Designing a minibinder for a bacterial DUF2173 protein

How can a small protein satisfy a surface that mixes backbone hydrogen-bonding groups, oily side chains and charges? This site on a bacterial DUF2173 domain-containing protein has all three, spread over strands, helices and loops. Covering nonpolar surface is generally favorable, but any polar group stripped of water needs a new partner.

The target sequence is: MGLIRDLMAQPGVLAAGEYSYRGDRFSYEGNLTREMARMASIMCRATHMGVHMECDILGVFCPGCGLVPSRGWAVRGPRFSVCVMANFFCILENRDGVMNAVLKCMHESLDEVAIDMV

The starting binder, 74 residues long, is: NKILAIIISLEDGNHYLIIFFNDAPEVDEELISSPEDGYVYVLLGDGRVIKVKTKSKNLAEVLRKAIEAAMKAQ

Structure prediction before any mutation:
């Protein structure tokens, strides 16, 4: 649960959550109704699977391009943005520095997990 | 050089998708504040940003064009 708590501590973060890899469970913190969080989890998982699949396929044709592994993605809207890495999502304000702080927080957490697994 | 990020301006210039690869650097928020409709931006590891025109709304085709542009720039 450490990443979600760390994300919620960042200025400008409205919500953070995670979804199961199977897509049958989710959890979140922040100012969202449960129905909105459920829809966000579904959409984020579907988008992540699509991005991952396309990058994997294209990586076969360009092995040296660095397309695999993809780390994550974000969608920047007019008022809010969504960042996704692994099975975590974060909804954040479009203020200076907020997205980069969220990206740093997510990258650091994912790098720590990889190190611990070795 | 490796591709660090690909930035795709969605239809009306009010939404855009950013895909991160490898150890992607900080996103320059000024770079993404005014995306042009019909273009894809490819951030390379050496700091260059490649701007690619595309008509496609299909993610696979847009990514393919971004990769082709990056390969030609190397």
């Amino acid at each position: 649960m450490g990443l979600i708590r760390d994300l919620m501590a960042q200025p400008g973060v409205l919500a953070a959550g995670e979804y199961s890899y199977r897509g049958d469970r989710f959890s979140y913190e922040g100012n969202l109704t449960r129905e909105m969080a459920r829809m966000a989890s579904i959409m984020c998982r579907a988008t992540h699977m699509g991005v991952h699949m396309e990058c994997d396929i294209l990586g076969v044709f360009c092995p040296g391009c660095g397309l695999v592994p993809s780390r994550g993605w974000a969608v920047r809207g007019p008022r809010f943005s969504v960042c996704v890495m692994a099975n975590f999502f974060c909804i954040l304000e479009n203020r200076d520095g907020v997205m980069n702080a969220v990206l740093k927080c997510m990258h650091e957490s994912l790098d720590e997990v990889a190190i611990d697994m070795v | 050089n490796k591709i660090l990020a690909i930035i795709i301006s969605l239809e009306d210039g009010n939404h855009y998708l950013i895909i991160f690869f490898n150890d992607a650097p900080e996103v320059d928020e000024e770079l993404i504040s005014s995306p042009e409709d019909g273009y894809v931006y490819v951030l390379l590891g050496d700091g260059r940003v490649i701007k690619v025109k595309t008509k496609s709304k299909n993610l696979a085709e847009v990514l393919r064009k971004a990769i082709e542009a990056a390969m030609k720039a190397q």

All structures here are computed, and each effect on binding is a model's judgment of the predicted interface rather than a measurement. Each variant is made from the working design, the best so far, and compared with it. Swaps are always in the binder, and target residues are identified as such.

Variant 1. What does L59->R + M71->K do? Both lie in the binder's second helix, where L59 has no steady target contact and M71 rests against target C62.

Result: The pair is predicted to stabilize the complex and enters the working design. R59 forms a salt bridge with target E54, and K71 lies against target C65. The new charge pair is a plausible cause, though neither swap is tested alone.

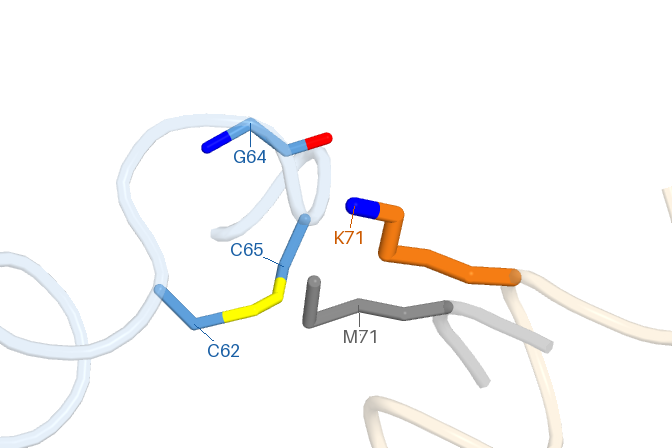
M71->K is shown near target C62, G64 and C65, with the old side chain gray, the new one orange and target residues blue. Only one of the repeated predictions is pictured each time, with dashes for its possible hydrogen bonds; the text follows the consensus of the predictions, so the two can differ.

Variant 2. In a binder loop, N14 grazes target R76, G77 and P78, while H15 sits against target V75, G77 and P78. How does N14->S + H15->M fare?

Result: It scores level with the working design, which stays unchanged. S14 keeps the same light contacts, and M15 only brushes the target. The closer fit of histidine may therefore contribute little.

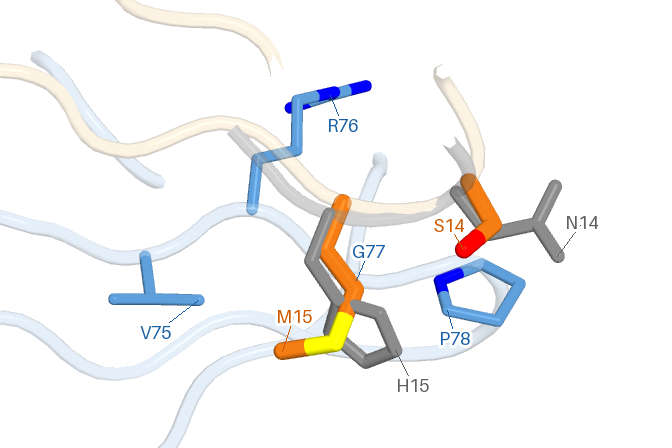
N14->S + H15->M is shown beside target V75, R76, G77 and P78.

Variant 3. What follows from I18->V + K71->F? I18, in the binder's second strand, shares a backbone hydrogen bond with target A74 and touches target M99. K71 contacts target C65.

Result: The variant scores below the working design and is dropped. V18 keeps the backbone bond but loses target M99, while F71 meets target C62 and C65. Valine may leave space unfilled, or a ring may suit position 71 poorly despite its added contact.

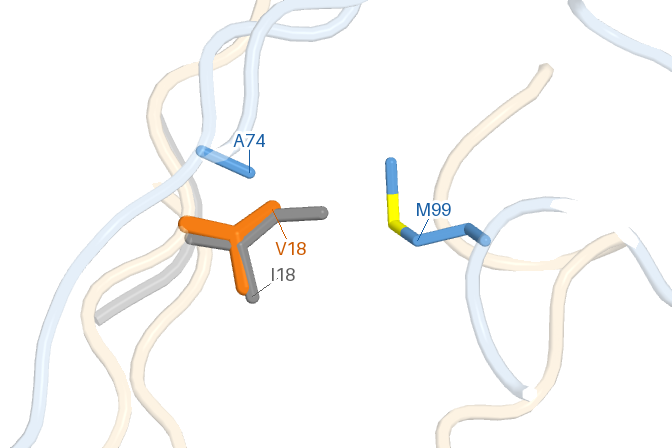
I18->V is shown with target A74 and M99.

Variant 4. I32, in the binder's first helix, bonds through its backbone to target R76 and leans on target R76 and M99. Loop residue T54 has no steady target partner. What does I32->L + T54->P change?

Result: Predicted stability is about the same, and neither swap is kept. L32 reproduces the old contacts, as a similarly sized nonpolar residue might, and P54 stays out of the interface.

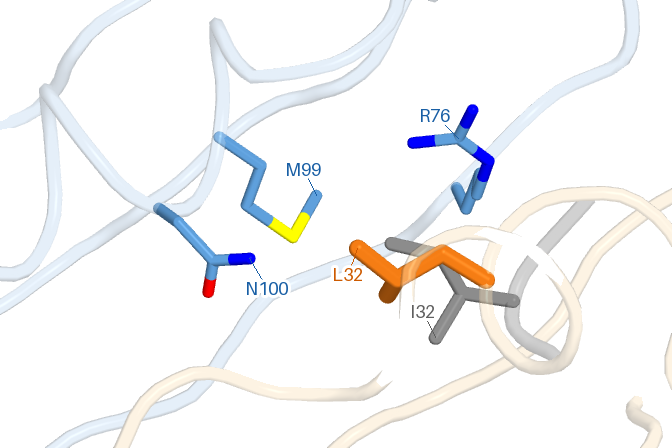
I32->L is shown with target R76, M99 and N100.

Variant 5. How does I18->F + I67->V compare? I18 has its backbone bond to target A74 and its contact with target M99. I67, in the second helix, meets target L58, C65 and L67.

Result: This pair scores above the working design and is carried forward. F18 keeps the backbone bond and now also presses against target A74, while V67 meets target L58, C62 and L67. Binder I3 gains a backbone bond to target C65, although I32 and R59 lose some packing. A larger strand residue and a smaller helix residue may together seat the binder better.

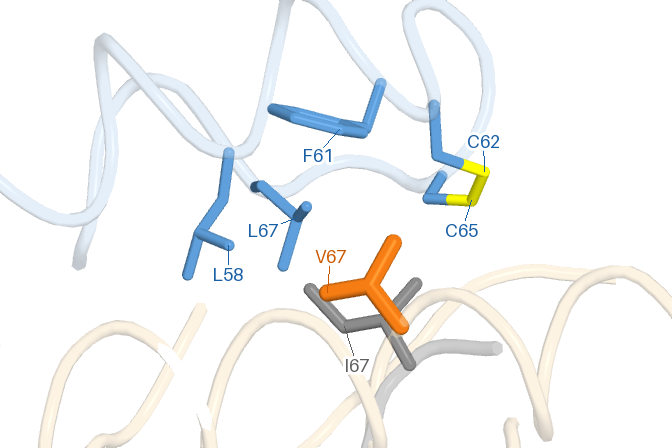
I67->V is shown among target L58, F61, C62, C65 and L67.

Variant 6. F21, in the loop after the second strand, nestles against target C55, L67 and S70. S33, in the first helix, skims target R76. What is the effect of F21->R + S33->K?

Result: The swaps are predicted to destabilize the complex and are discarded. K33 gains a salt bridge with target D96, but R21 only brushes target H107, and neighboring F20 loses its backbone bond to target R71. Removing the ring from a largely nonpolar patch probably costs more than the bridge returns.

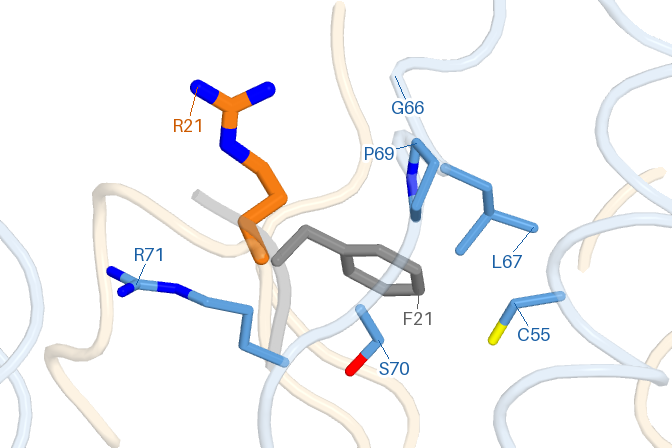
F21->R is shown near target C55, L67, S70 and R71.

Variant 7. What happens with R64->D + K71->Y? In the second helix, R64 lightly touches target L58. K71 now contacts target C62 and hydrogen-bonds to the backbone of target F61.

Result: The variant scores below the working design and is set aside. D64 remains marginal, and Y71 rests on target C65 without the hydrogen bond. Both rings tried at 71 accompany a decline, hinting that flexible lysine suits it better, though each comes with another swap.

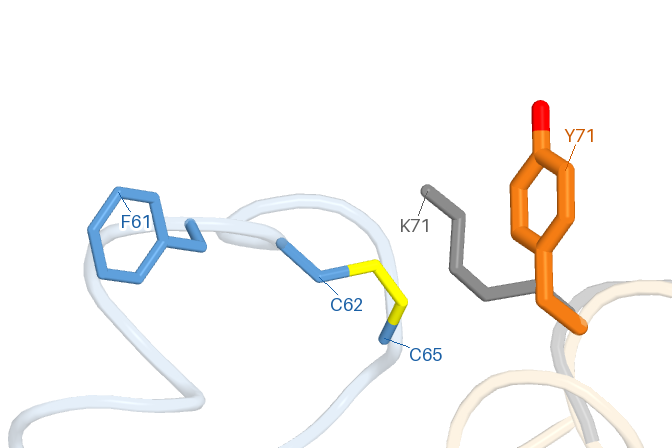
K71->Y is shown with target F61, C62 and C65.

Variant 8. Strand residue I19 lies against target V51, and S33 just reaches target R76. How does I19->T + S33->W turn out?

Result: A less stable complex is predicted, so the working design stands. W33 spreads across target R76, N94, R95 and M99, but T19 loses target V51 and binder F20 loses target A74. Threonine may be too small and polar here, or tryptophan may push the binder out of position.

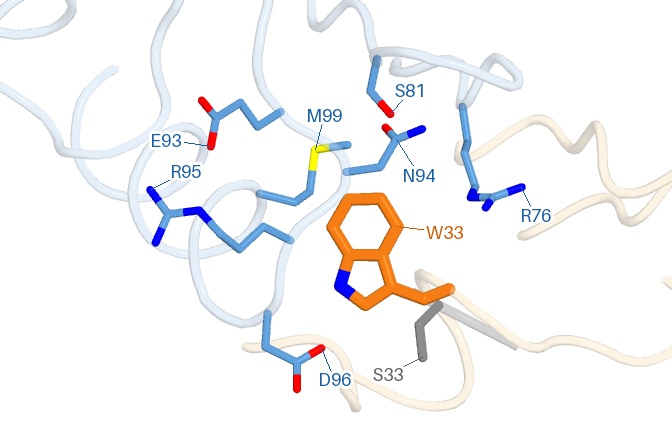
S33->W is shown near target R76, N94, R95 and M99.

Variant 9. What does F18->W + V67->I do? F18 both touches and hydrogen-bonds to target A74, and V67 contacts target L58, C62 and L67.

Result: It scores far below the working design and is dropped. Both new residues keep the same partners, so their contacts do not explain the fall. Elsewhere, E26 loses target N100 and I32 loses its bond to target R76, suggesting that the extra bulk may disturb the wider fit.

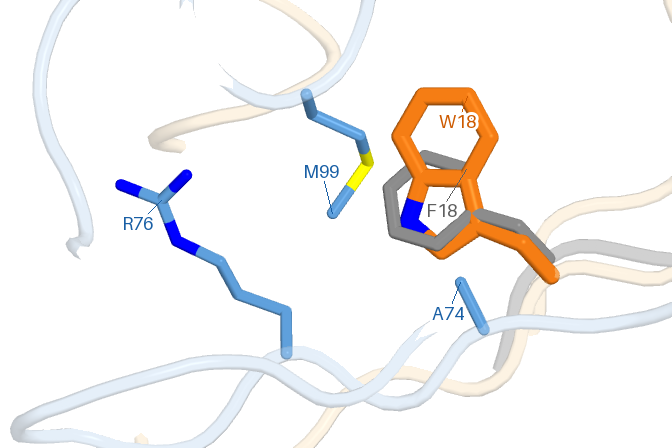
F18->W is shown with target A74, R76 and M99.

Variant 10. Strand residue L17 leans on target W73, while F21 covers target C55, L67 and S70. Where does L17->I + F21->R land?

Result: It scores below the working design and is not kept. I17 instead touches target M99 and makes a backbone bond with target A74, while R21 has only glancing contacts. Binder H15 gains a backbone bond to target R76. The strand pairing may have slipped, on top of the loss of the ring.

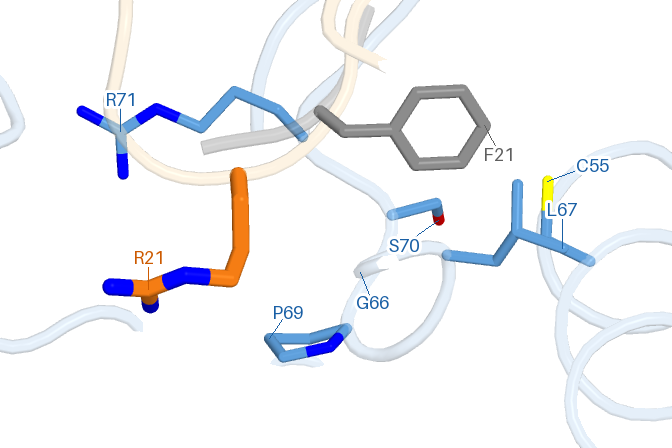
F21->R is shown beside target C55, G66, L67, P69, S70 and R71.

Variant 11. What comes of F21->E + E26->Q? F21 contacts target C55, L67 and S70, and loop residue E26 rests against target N100.

Result: The pair is predicted to destabilize the complex greatly and is discarded. The binder shifts, with E21 only skimming target R71 and H107, and Q26 grazing target N100. Neither charge tried at 21 holds the ring's contacts, which points to a need for a nonpolar side chain.

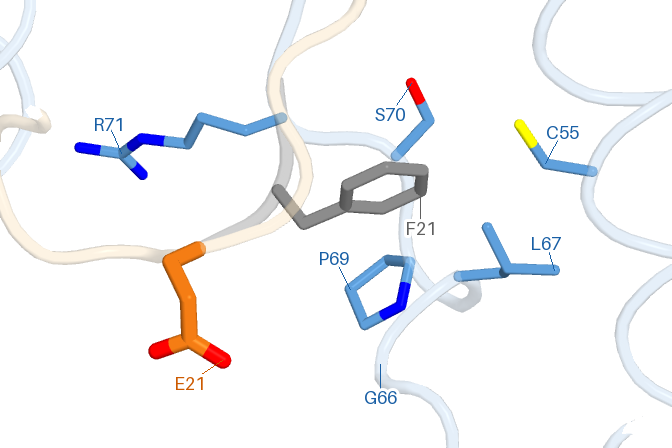
F21->E is shown near target C55, L67, S70 and R71.

Variant 12. Strand residue F20 makes backbone bonds with target R71 and G72 and fits against target G72, W73, A74 and L103. How does F20->N fare?

Result: This single swap scores below the working design, so F20 stays. N20 loses those bonds and retains only faint contacts. Asparagine has the same backbone groups, so the ring's packing probably holds the strand where they can pair.

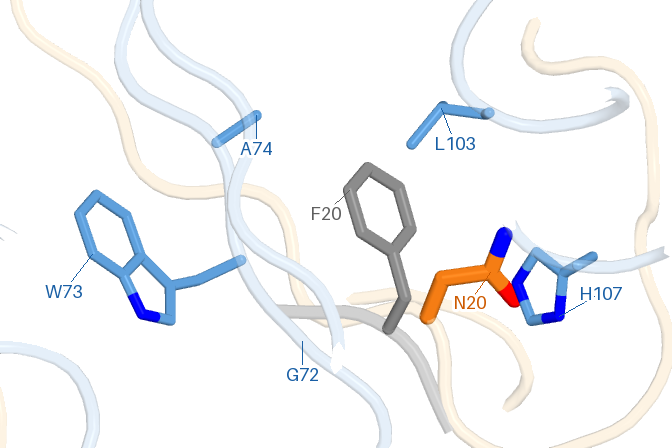
F20->N is shown with target G72, W73, A74, L103 and H107.

Variant 13. What is predicted for N14->I + L63->K? N14 sits at the fringe of target R76, G77 and P78. L63, in the second helix, contacts target E54 and L58.

Result: The variant scores far below the working design and is dropped. The model cannot place the binder reliably, so no new contacts can be read. A charge beside nonpolar target L58 is a possible cause, but I14 cannot be excluded.

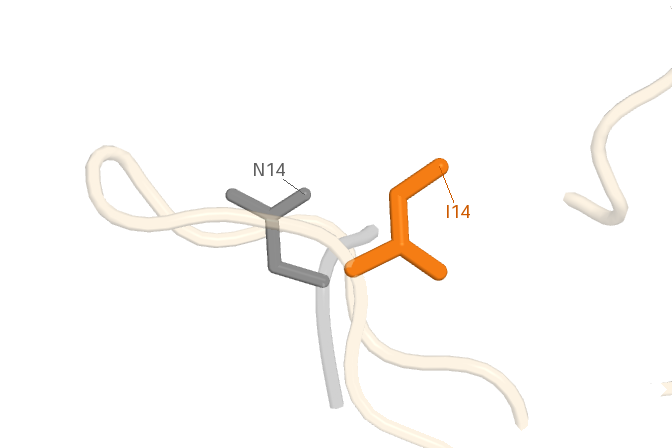
N14->I is shown with no target residue near enough to draw.

Variant 14. Y16, in the second strand, shares a backbone hydrogen bond with target R76. What does Y16->W do?

Result: The swap is predicted to stabilize the complex and joins the working design. W16 makes the same bond and gains no partner. The benefit belongs to this swap alone, but the contacts leave it unexplained.

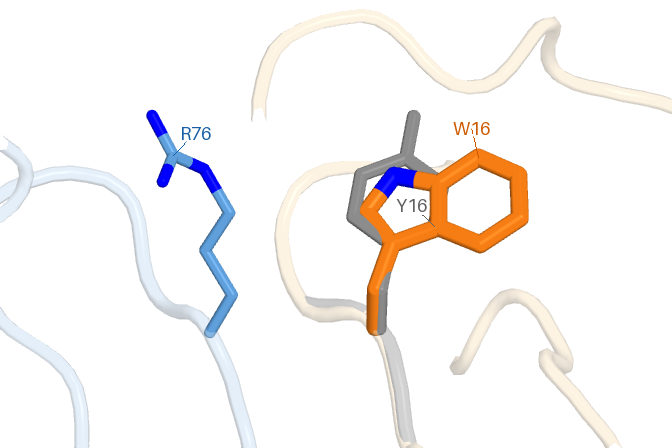
Y16->W is shown beside target R76.

Variant 15. How does E29->H + L63->K compare? E29, in the first helix, sits against like-charged target D96 and hydrogen-bonds to target N100 and the backbone of target G97. L63 touches target E54 and L58.

Result: Strong destabilization is predicted, and neither swap is kept. H29 retains only target N100. K63 still touches target L58 and forms a salt bridge with target E54, but R59 loses its own bridge there. Lysine may merely take over an existing charge pair while replacing a useful nonpolar group, consistent with variant 13.

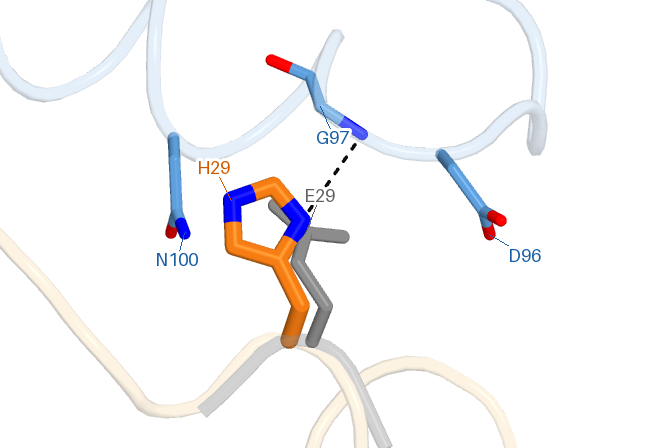
E29->H is shown with target D96, G97 and N100.

Variant 16. In the loop after the second strand, N22 hydrogen-bonds to the backbone of target G66, and P25 has no lasting target contact. What follows from N22->D + P25->I?

Result: The variant scores above the working design and replaces it. D22 only brushes target R71 and M85, and I25 grazes target L103. Nearby, F20 gains target M85, F21 gains target V68 and D23 settles against target R71, although I3, V67 and K71 each lose a contact. The two swaps may reshape the loop so that their neighbors fit better.

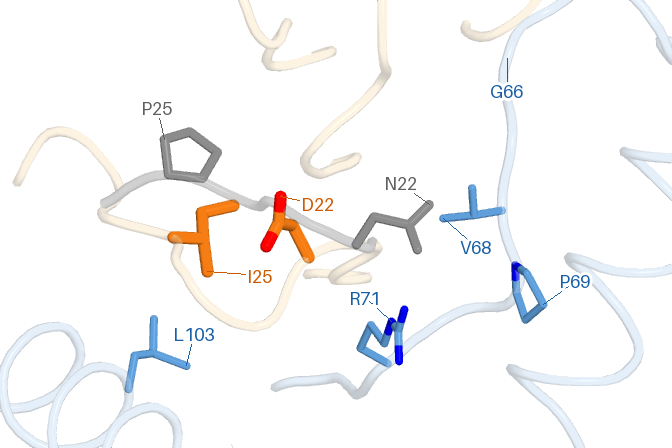
N22->D + P25->I is shown with target G66, V68, P69, R71 and L103.

Variant 17. L17 rests on target W73, and L63 on target L58. What is the effect of L17->I + L63->M?

Result: It scores far below the working design and is set aside. M63 still meets target L58, but I17 loses target W73 and only skims target A74 and V75. Isoleucine branches closer to the backbone than leucine and may fit less well, though methionine could contribute.

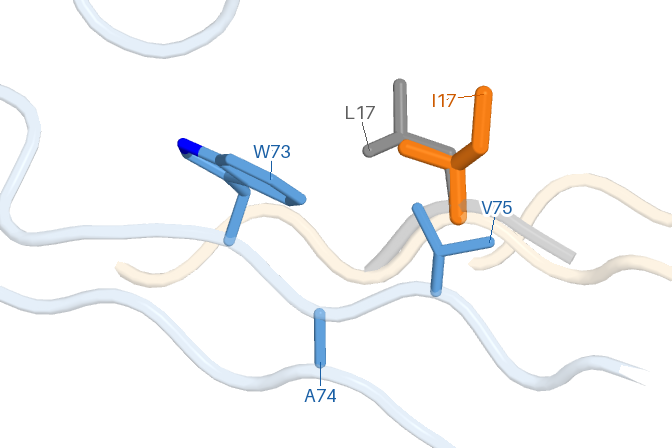
L17->I is shown with target W73, A74 and V75.

Variant 18. What happens with L17->I + F18->I? L17 contacts target W73, and F18 lies against target A74 while bonding to its backbone.

Result: The complex is predicted to be much less stable, and the working design stands. I17 touches target V75 instead, and I18 keeps only the backbone bond. Every variant with I17 loses its packing against target W73 and declines, which suggests that leucine's shape matters, although none isolates the swap.

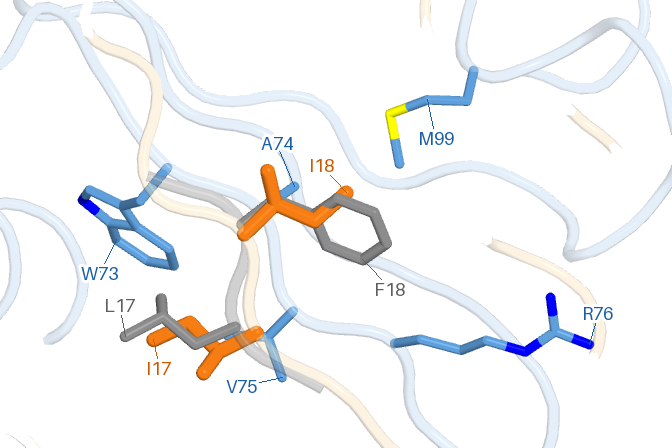
L17->I + F18->I is shown with target W73, A74, V75, R76 and M99.

The best design overall is variant 16, carrying Y16->W + I18->F + N22->D + P25->I + L59->R + I67->V + M71->K. It scores far above the start, and its interface is predicted with confidence.

Its sequence is: NKILAIIISLEDGNHWLFIFFDDAIEVDEELISSPEDGYVYVLLGDGRVIKVKTKSKNRAEVLRKAVEAAKKAQ

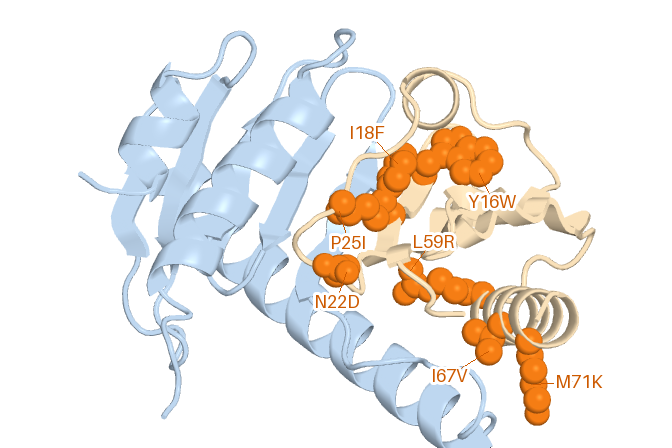
The whole final complex is shown with the target pale blue, the binder pale orange and side chains that differ from the start as orange spheres.

The predictions favor a binder whose strand pairs through positions 16, 18 and 20 with the backbone of target R76, A74, G72 and R71. Single swaps support tryptophan over tyrosine at 16 and phenylalanine over asparagine at 20. Paired swaps point, less firmly, to L17 against target W73, F18 against target A74, I19 against target V51, and F21 against target C55 and L67, followed by a loop carrying D22 and I25.

Along the second helix, the predictions favor R59 paired with target E54, L63 beside target L58, a compact V67 and a flexible K71, all on evidence from paired swaps. They disfavor variants with a charge at 21, lysine or methionine at 63, small polar residues at 19 or 20, isoleucine at 17, rings at 71, or extra bulk at 18 and 67 together. An added salt bridge or contact is not expected to help when it comes at the expense of this nonpolar packing and strand pairing.